# A minibinder interface on the AP complex sigma subunit

The target is the sigma subunit of an AP complex from birds (Neognathae), a small component of the adaptors that sort cargo into transport vesicles. Its binding site combines exposed β-strands, a neighbouring helix and several loops. The binder is an 80-residue miniprotein.

Target sequence: MRFMLLFSRQGKLRLQKWYLATADKDKKKMVRELMQVVLARKPKMCSFLEWRDLKVVYKRYASLYFCCAIEGQDNELITLELIHRYVELLDKYFGSGLGQPEVNPKPP

Starting binder sequence: DDDDIVLTLTTKVENGNLIITIEDNDGNEITVTVPIKDIKDVKVVKKKLEKYPDKELVIFIINNPGTYHPMAILKEKKKQ

Computed backbone of the complex, before any changes:
Amino acid sequence: MRFMLLFSRQGKLRLQKWYLATADKDKKKMVRELMQVVLARKPKMCSFLEWRDLKVVYKRYASLYFCCAIEGQDNELITLELIHRYVELLDKYFGSGLGQPEVNPKPP
Amino acid sequence: DDDDIVLTLTTKVENGNLIITIEDNDGNEITVTVPIKDIKDVKVVKKKLEKYPDKELVIFIINNPGTYHPMAILKEKKKQ
């Protein structure tokens, strides 16, 4: 796995997790580009896409996108299972159906 | 400004410990060290941050065989 992003449906980044050393300017560019690609996808499109030399596994929940960039030999279904585990933990820990604690929106 | 808090996480394994570095958008950084033996399937760690006294950092660590996957969330403290 190369990196994981957590961002809102409005495109506000919440978390980035990097598994490989990456220059900060490259992180910013990759995050911006990938969020744009994922946010432009229609709700009916599948949870997998190709981006640069990576595979991207993402899932939308109520107010958040979970997005993982993985290498070509990595298993997309195992990655999707990891995302589901994060969602289960958030729901269990905060006691809502993915009613995310940091989701309490402050629309500008 | 009311900018969102963005957390950047990196990890490494040293001497049987998972070391999680968490940095915010202002360059403030903390390091959380968790013995690998304590991470069976999932481990939850909570930390208070001086910079965000009204929030609590909650770290979930998933052991997905062969790799450790931490996630961190700043949660508002339940009232007063």

All structures and outcomes here come from computation, and none has been tested by experiment. Each design is made from, and compared with, the best so far, called the template.

## The helix face and the strand edge

The first design changes binder phenylalanine 60 to lysine and methionine 71 to leucine, and is predicted to diminish binding. In the template, Phe60 rests against target Leu89, Leu90, Tyr93 and Phe94, while Met71 meets Tyr86 and Leu90. The edited binder cannot be placed reliably. A charge on this hydrophobic face is a plausible cause, although the leucine may contribute.

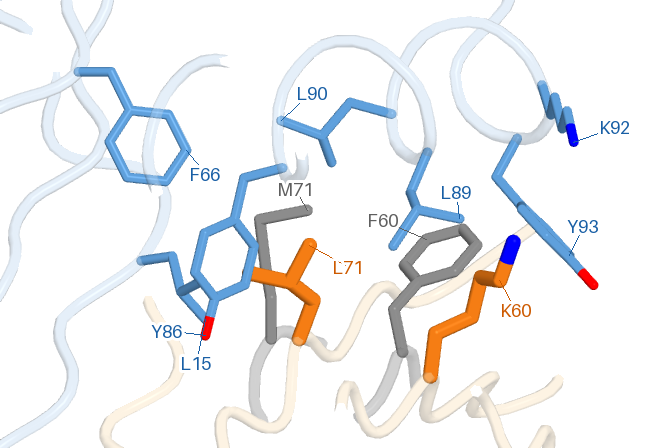
Binder phenylalanine 60 to lysine and methionine 71 to leucine near target Tyr86, Leu89, Leu90 and Tyr93, with old side chains gray, new ones orange and target residues blue. In every panel, a dashed line is a polar contact in that particular model; the discussion ignores those that don't recur across predictions.

Changing binder aspartate 4 to threonine and leucine 7 to tyrosine leaves predicted binding essentially unchanged. Position 4 gives up its salt bridge to target Lys12. Position 7 keeps its backbone pairing with target Gln16 but loses that with Arg14. Both losses appear tolerable here, and the template stays.

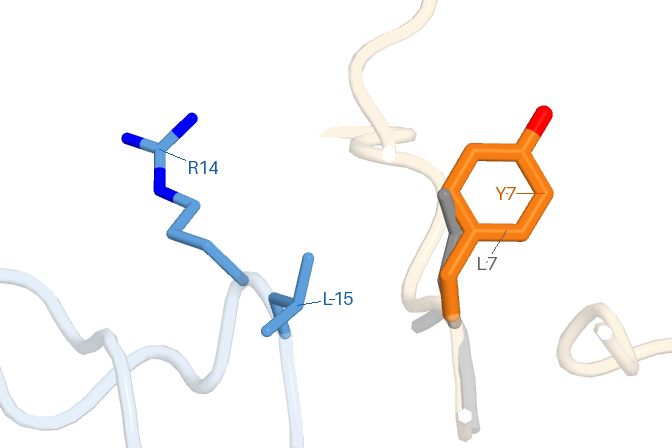
Binder leucine 7 to tyrosine beside target Arg14 and Leu15.

Binder aspartate 4 to glutamate with proline 70 to valine is likewise neutral in the prediction and is set aside. Glu4 only grazes target Lys12, again suggesting that this salt bridge is dispensable. The backbone hydrogen bond at position 70 moves from target Lys17 to Tyr86, while binder Thr11 picks up Lys17.

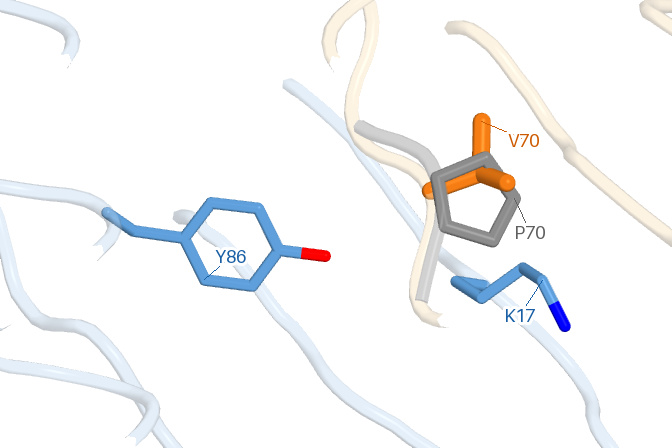
Binder proline 70 to valine with target Lys17 and Tyr86.

Predicted binding holds steady with binder phenylalanine 60 to isoleucine and leucine 74 to phenylalanine, so neither is adopted. The smaller Ile60 retains only target Leu89. Phe74 brushes target Phe94 and Gln100, and binder Lys75 gains a hydrogen bond to the Tyr93 backbone. Position 60 may need hydrophobic character more than an aromatic ring.

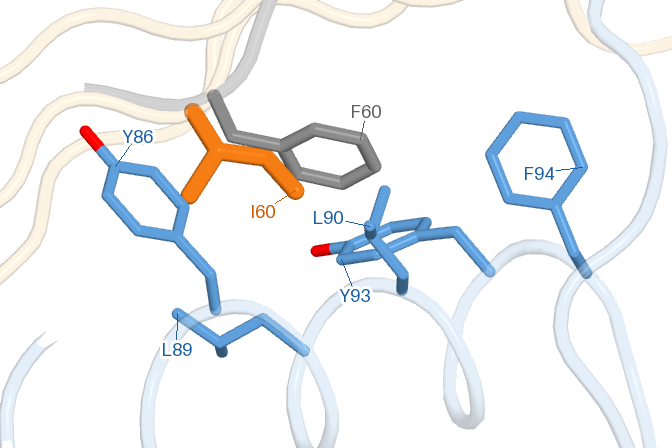
Binder phenylalanine 60 to isoleucine with target Leu89, Leu90, Tyr93 and Phe94.

Binder leucine 9 to isoleucine and leucine 74 to valine also make no appreciable predicted difference. Ile9 reproduces the leucine's contacts with target Leu15 and Lys17 and its backbone pairing with Gln16 and Trp18, as suits a similarly sized side chain. Val74 merely skims target Phe94. The template is retained.

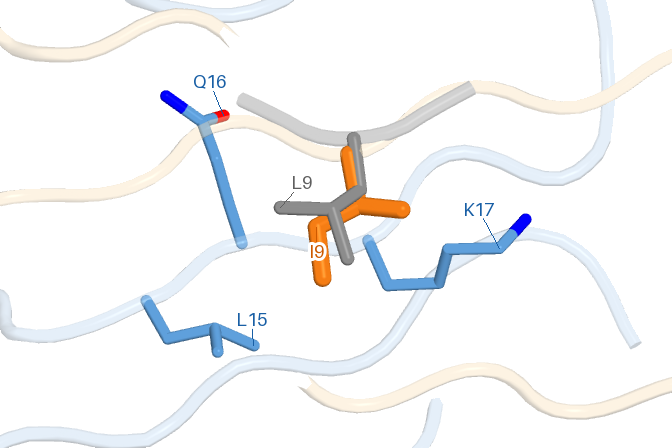
Binder leucine 9 to isoleucine beside target Leu15, Gln16 and Lys17.

A design with binder aspartate 4 to asparagine and lysine 75 to glutamine is predicted to bind about as well as the template, which remains in place. Asn4 exchanges the Lys12 salt bridge for a hydrogen bond to the backbone of target Leu13. Gln75 lies against target Phe94 as lysine does, so that contact seems not to require a charge.

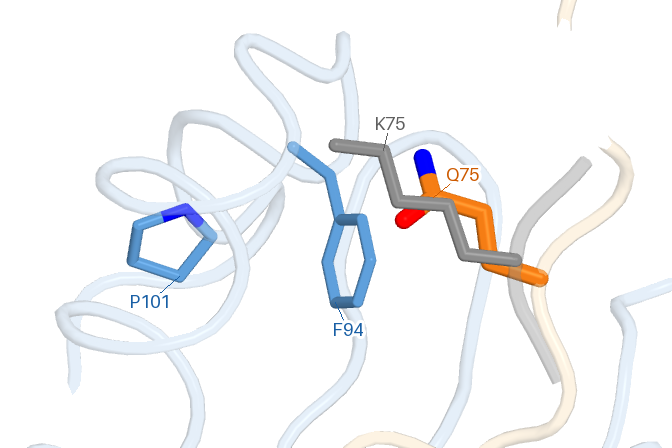
Binder lysine 75 to glutamine near target Phe94 and Pro101.

## Between the strands and the helix

Binder histidine 69 to aspartate with proline 70 to glutamate is predicted to boost binding. His69 touches target Met1, Tyr19 and Leu82 and hydrogen-bonds to Tyr19 and, through its backbone, Tyr86. Asp69 loses Met1 but bonds to both tyrosines and forms a salt bridge with Lys17. Glu70 also pairs with that lysine's charge and adds a backbone bond to Tyr86, while the backbone of binder Asn63 reaches target Arg85. Acidic groups plausibly suit this cluster of hydrogen-bond donors, though the edits' shares cannot be separated. This design becomes the template.

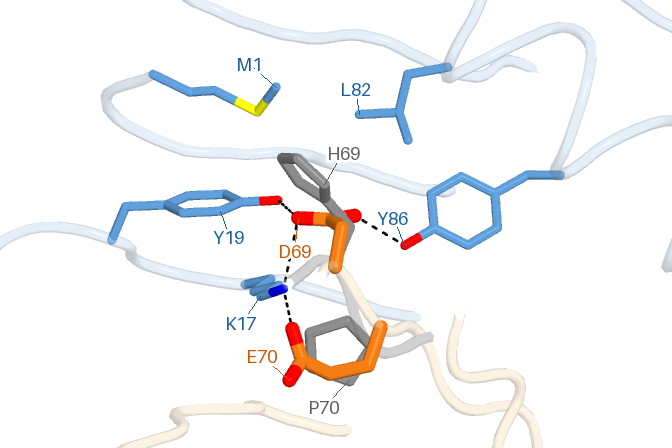
Binder histidine 69 to aspartate and proline 70 to glutamate among target Lys17, Tyr19, Leu82 and Tyr86.

The next design, binder asparagine 64 to leucine and methionine 71 to isoleucine, is predicted to boost binding as well. Asn64 only skirts target Leu82 and Arg85, whereas Leu64 settles against Leu82, one aliphatic side chain on another. Ile71 keeps the methionine's partners, target Leu15, Tyr86 and Leu90, and its β-branched shape may favor the binder strand. Either could account for the gain, and both are carried forward.

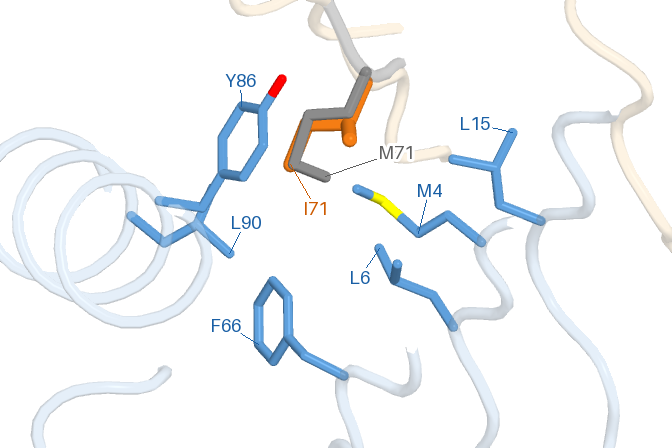
Binder methionine 71 to isoleucine among target Leu15, Phe66, Tyr86 and Leu90.

## Around target Arg14 and Arg85

Binder leucine 7 to phenylalanine with aspartate 41 to leucine is predicted to diminish binding sharply and is discarded. Phe7 loses the backbone pairing with target Arg14 and Gln16, and binder Thr8 and Leu9 also let go of Gln16. Leu41 forfeits the aspartate's salt bridge and backbone bond to target Arg85. Because tyrosine is tolerated at position 7, an aromatic ring there is an incomplete explanation, and the missing acid may matter.

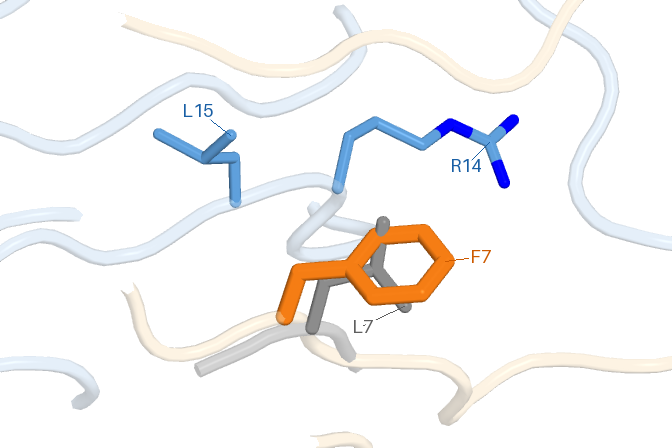
Binder leucine 7 to phenylalanine beside target Arg14 and Leu15.

With binder aspartate 41 to glycine and isoleucine 62 to alanine, predicted binding again falls steeply, and the template stands. Gly41 no longer holds target Arg85. Ile62 lies across Arg85 and Tyr86, but the short alanine hardly reaches Tyr86. Both designs lacking Asp41 fare badly, which suggests a role for its salt bridge, although neither isolates it.

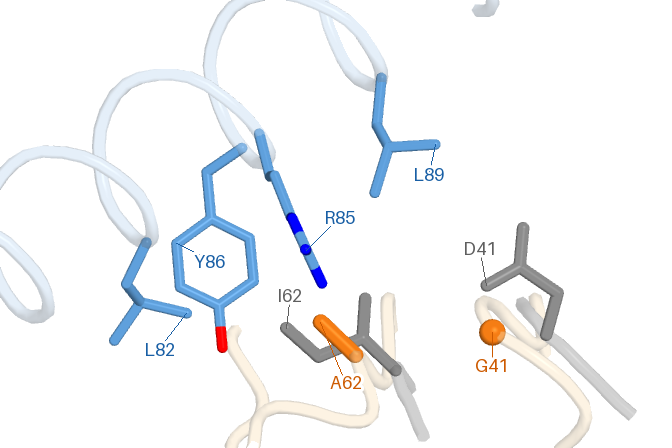
Binder isoleucine 62 to alanine and aspartate 41 to glycine near target Leu82, Arg85, Tyr86 and Leu89.

## The helix end and the C-terminal loop

Binder valine 42 to alanine and lysine 75 to isoleucine are together predicted to boost binding. Ala42 still meets target Leu89 despite its smaller size. Ile75 covers target Tyr93 as well as Phe94, offering these rings a wholly nonpolar partner. Binder Ile71 gains target Leu6, while Phe60 and Val58 lose Phe94, so the interface may be settling differently. The pair enters the template.

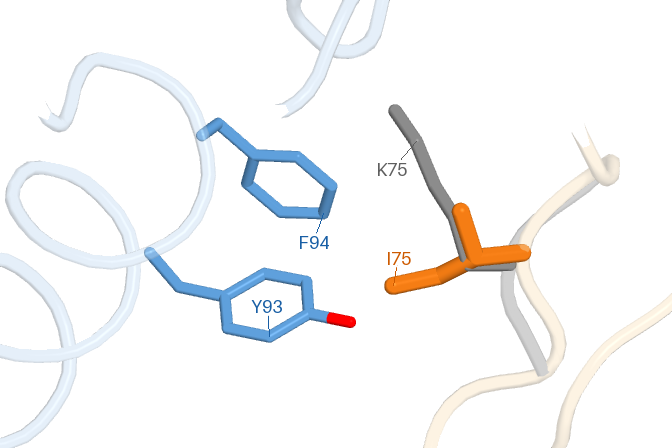
Binder lysine 75 to isoleucine with target Tyr93 and Phe94.

A further predicted boost follows binder glutamate 70 to valine and glutamate 76 to tyrosine. Val70 gives up the salt bridge to target Lys17 but preserves the backbone bonds to Lys17 and Tyr86. Glu76 has no lasting partner, whereas Tyr76 lies along target Asn104, Pro105, Lys106 and Pro107. Aromatic rings stack well on prolines, making this new patch the likelier source of the gain, though it is not tested alone. Both edits are kept.

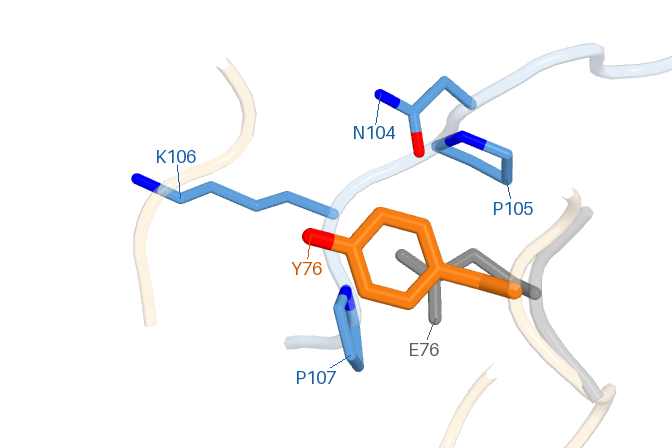
Binder glutamate 76 to tyrosine with target Asn104, Pro105, Lys106 and Pro107.

## The central pocket and the adjoining strand

Binder isoleucine 71 to phenylalanine with isoleucine 75 to lysine is predicted to diminish binding greatly and is dropped. Ile71 now sits among target Met4, Leu6, Leu15, Phe66 and Tyr86. Phe71 keeps Phe66 and Tyr86 and meets Leu90 but loses the others, and the backbone bonds from binder Asn63 and Asp69 to the helix disappear. The ring may fit this pocket poorly. Lys75 still touches target Phe94, along with Tyr93, but it reverses part of an earlier gain and may share the cost.

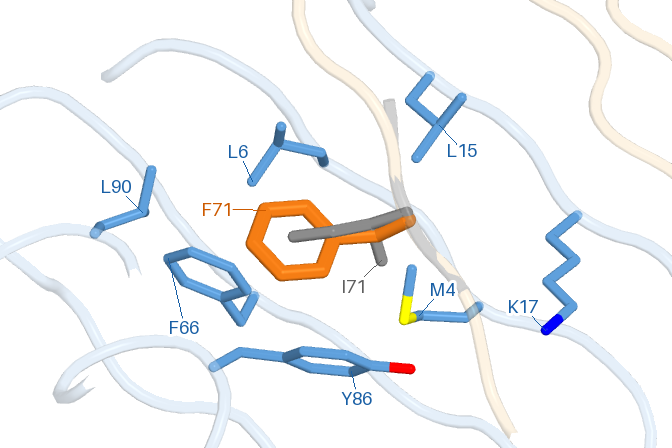
Binder isoleucine 71 to phenylalanine among target Met4, Leu6, Leu15, Phe66 and Tyr86.

A large predicted loss also accompanies binder leucine 7 to glutamine and lysine 46 to arginine, leaving the template unchanged. Gln7 pairs with target Gln16 but no longer Arg14, and hydrogen bonds from binder Asp3 to Arg14 and Thr8 to Gln16 vanish. Arg46 contacts target Tyr93 just as lysine does. Tyr7 loses the same Arg14 pairing without penalty, so the wider loosening of the strand edge is the more plausible cause.

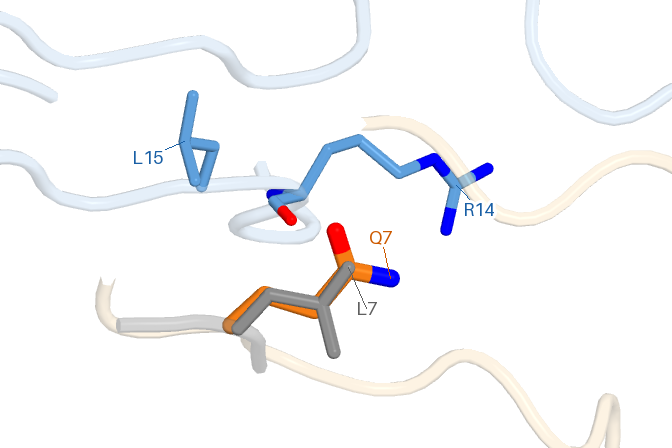
Binder leucine 7 to glutamine beside target Arg14 and Leu15.

Binder threonine 8 to tyrosine and alanine 72 to tryptophan are predicted to diminish binding substantially and are not retained. Thr8 nestles against target Gln16 and hydrogen-bonds to it, while Tyr8 finds no stable partner. Trp72, for all its size, touches target Leu15 as lightly as alanine does. Binder Asp3 and Leu7 release Arg14, and Val6 releases Leu13, suggesting that the added bulk displaces the strand.

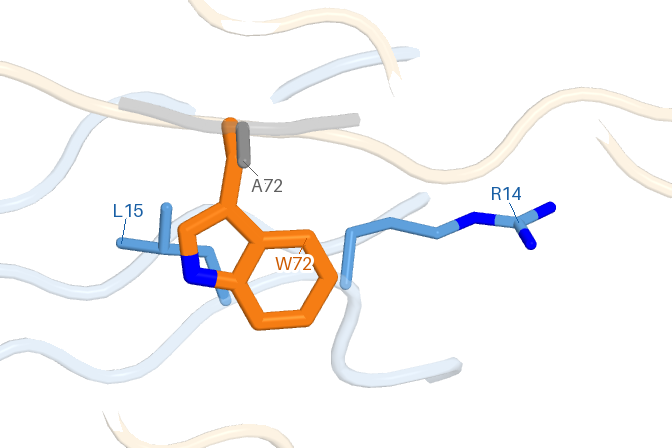
Binder alanine 72 to tryptophan near target Arg14 and Leu15.

Changing binder leucine 9 to tyrosine and alanine 42 to leucine is predicted to diminish binding severely, and the design is rejected. In the template, Leu9 fits against target Leu15 and Lys17 and pairs with Gln16, while Ala42 meets Leu89. The edited binder has no dependable modelled position, so its contacts cannot explain the result. Crowding at either site is possible, since both accept smaller residues.

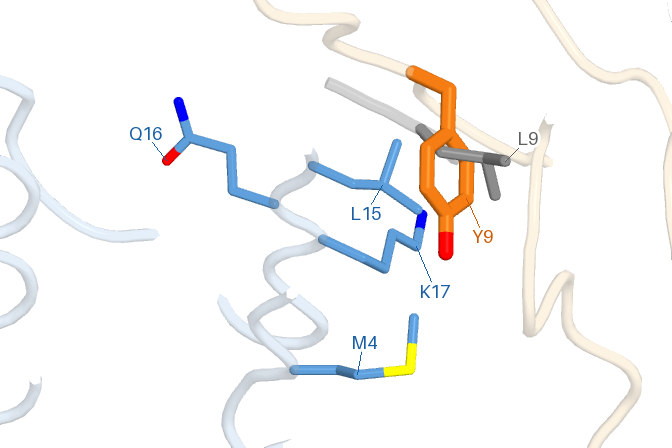
Binder leucine 9 to tyrosine near target Met4, Leu15, Gln16 and Lys17.

## The resulting interface

The best design is the last template, which carries Ala42, Leu64, Asp69, Val70, Ile71, Ile75 and Tyr76. It is predicted to bind far better than the starting design, with a confidently modelled interface.

Final binder sequence: DDDDIVLTLTTKVENGNLIITIEDNDGNEITVTVPIKDIKDAKVVKKKLEKYPDKELVIFIINLPGTYDVIAILIYKKKQ

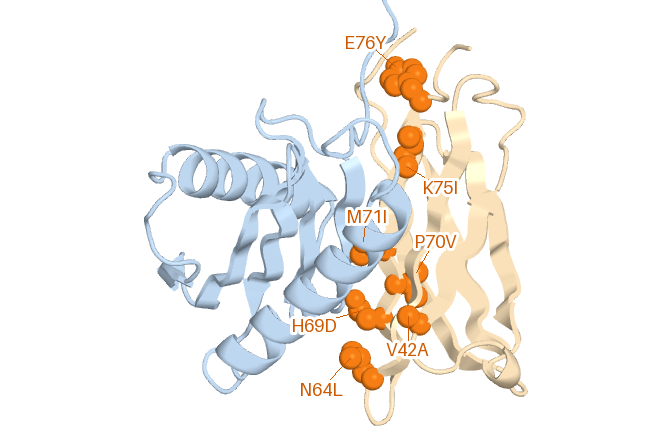
The whole final complex, with the target pale blue, the binder pale orange and side chains that differ from the start as orange spheres.

The predictions favor a binder that pairs its backbone with the target's strand edge at Arg14 and Gln16, using Leu7, Thr8 and a leucine or isoleucine at position 9. Against the helix, they favor hydrophobic residues at binder positions 60, 62, 64 and 75 and a small one at 42. Binder Ile71 suits the pocket around target Leu15 and Phe66, and Tyr76 suits the proline-rich loop. Acids are favored at binder 41, facing target Arg85, and at 69, facing Lys17, Tyr19 and Tyr86. Binder positions 4, 70 and 74 appear more permissive.

Although the edits are only assessed in pairs, the predictions argue against a positive charge at binder position 60, removing the acid at 41, shortening 62, and adding bulk at 8, 9, 42, 71 or 72. They also counsel caution with any edit, including those at position 7, that loosens the strand pairing broadly.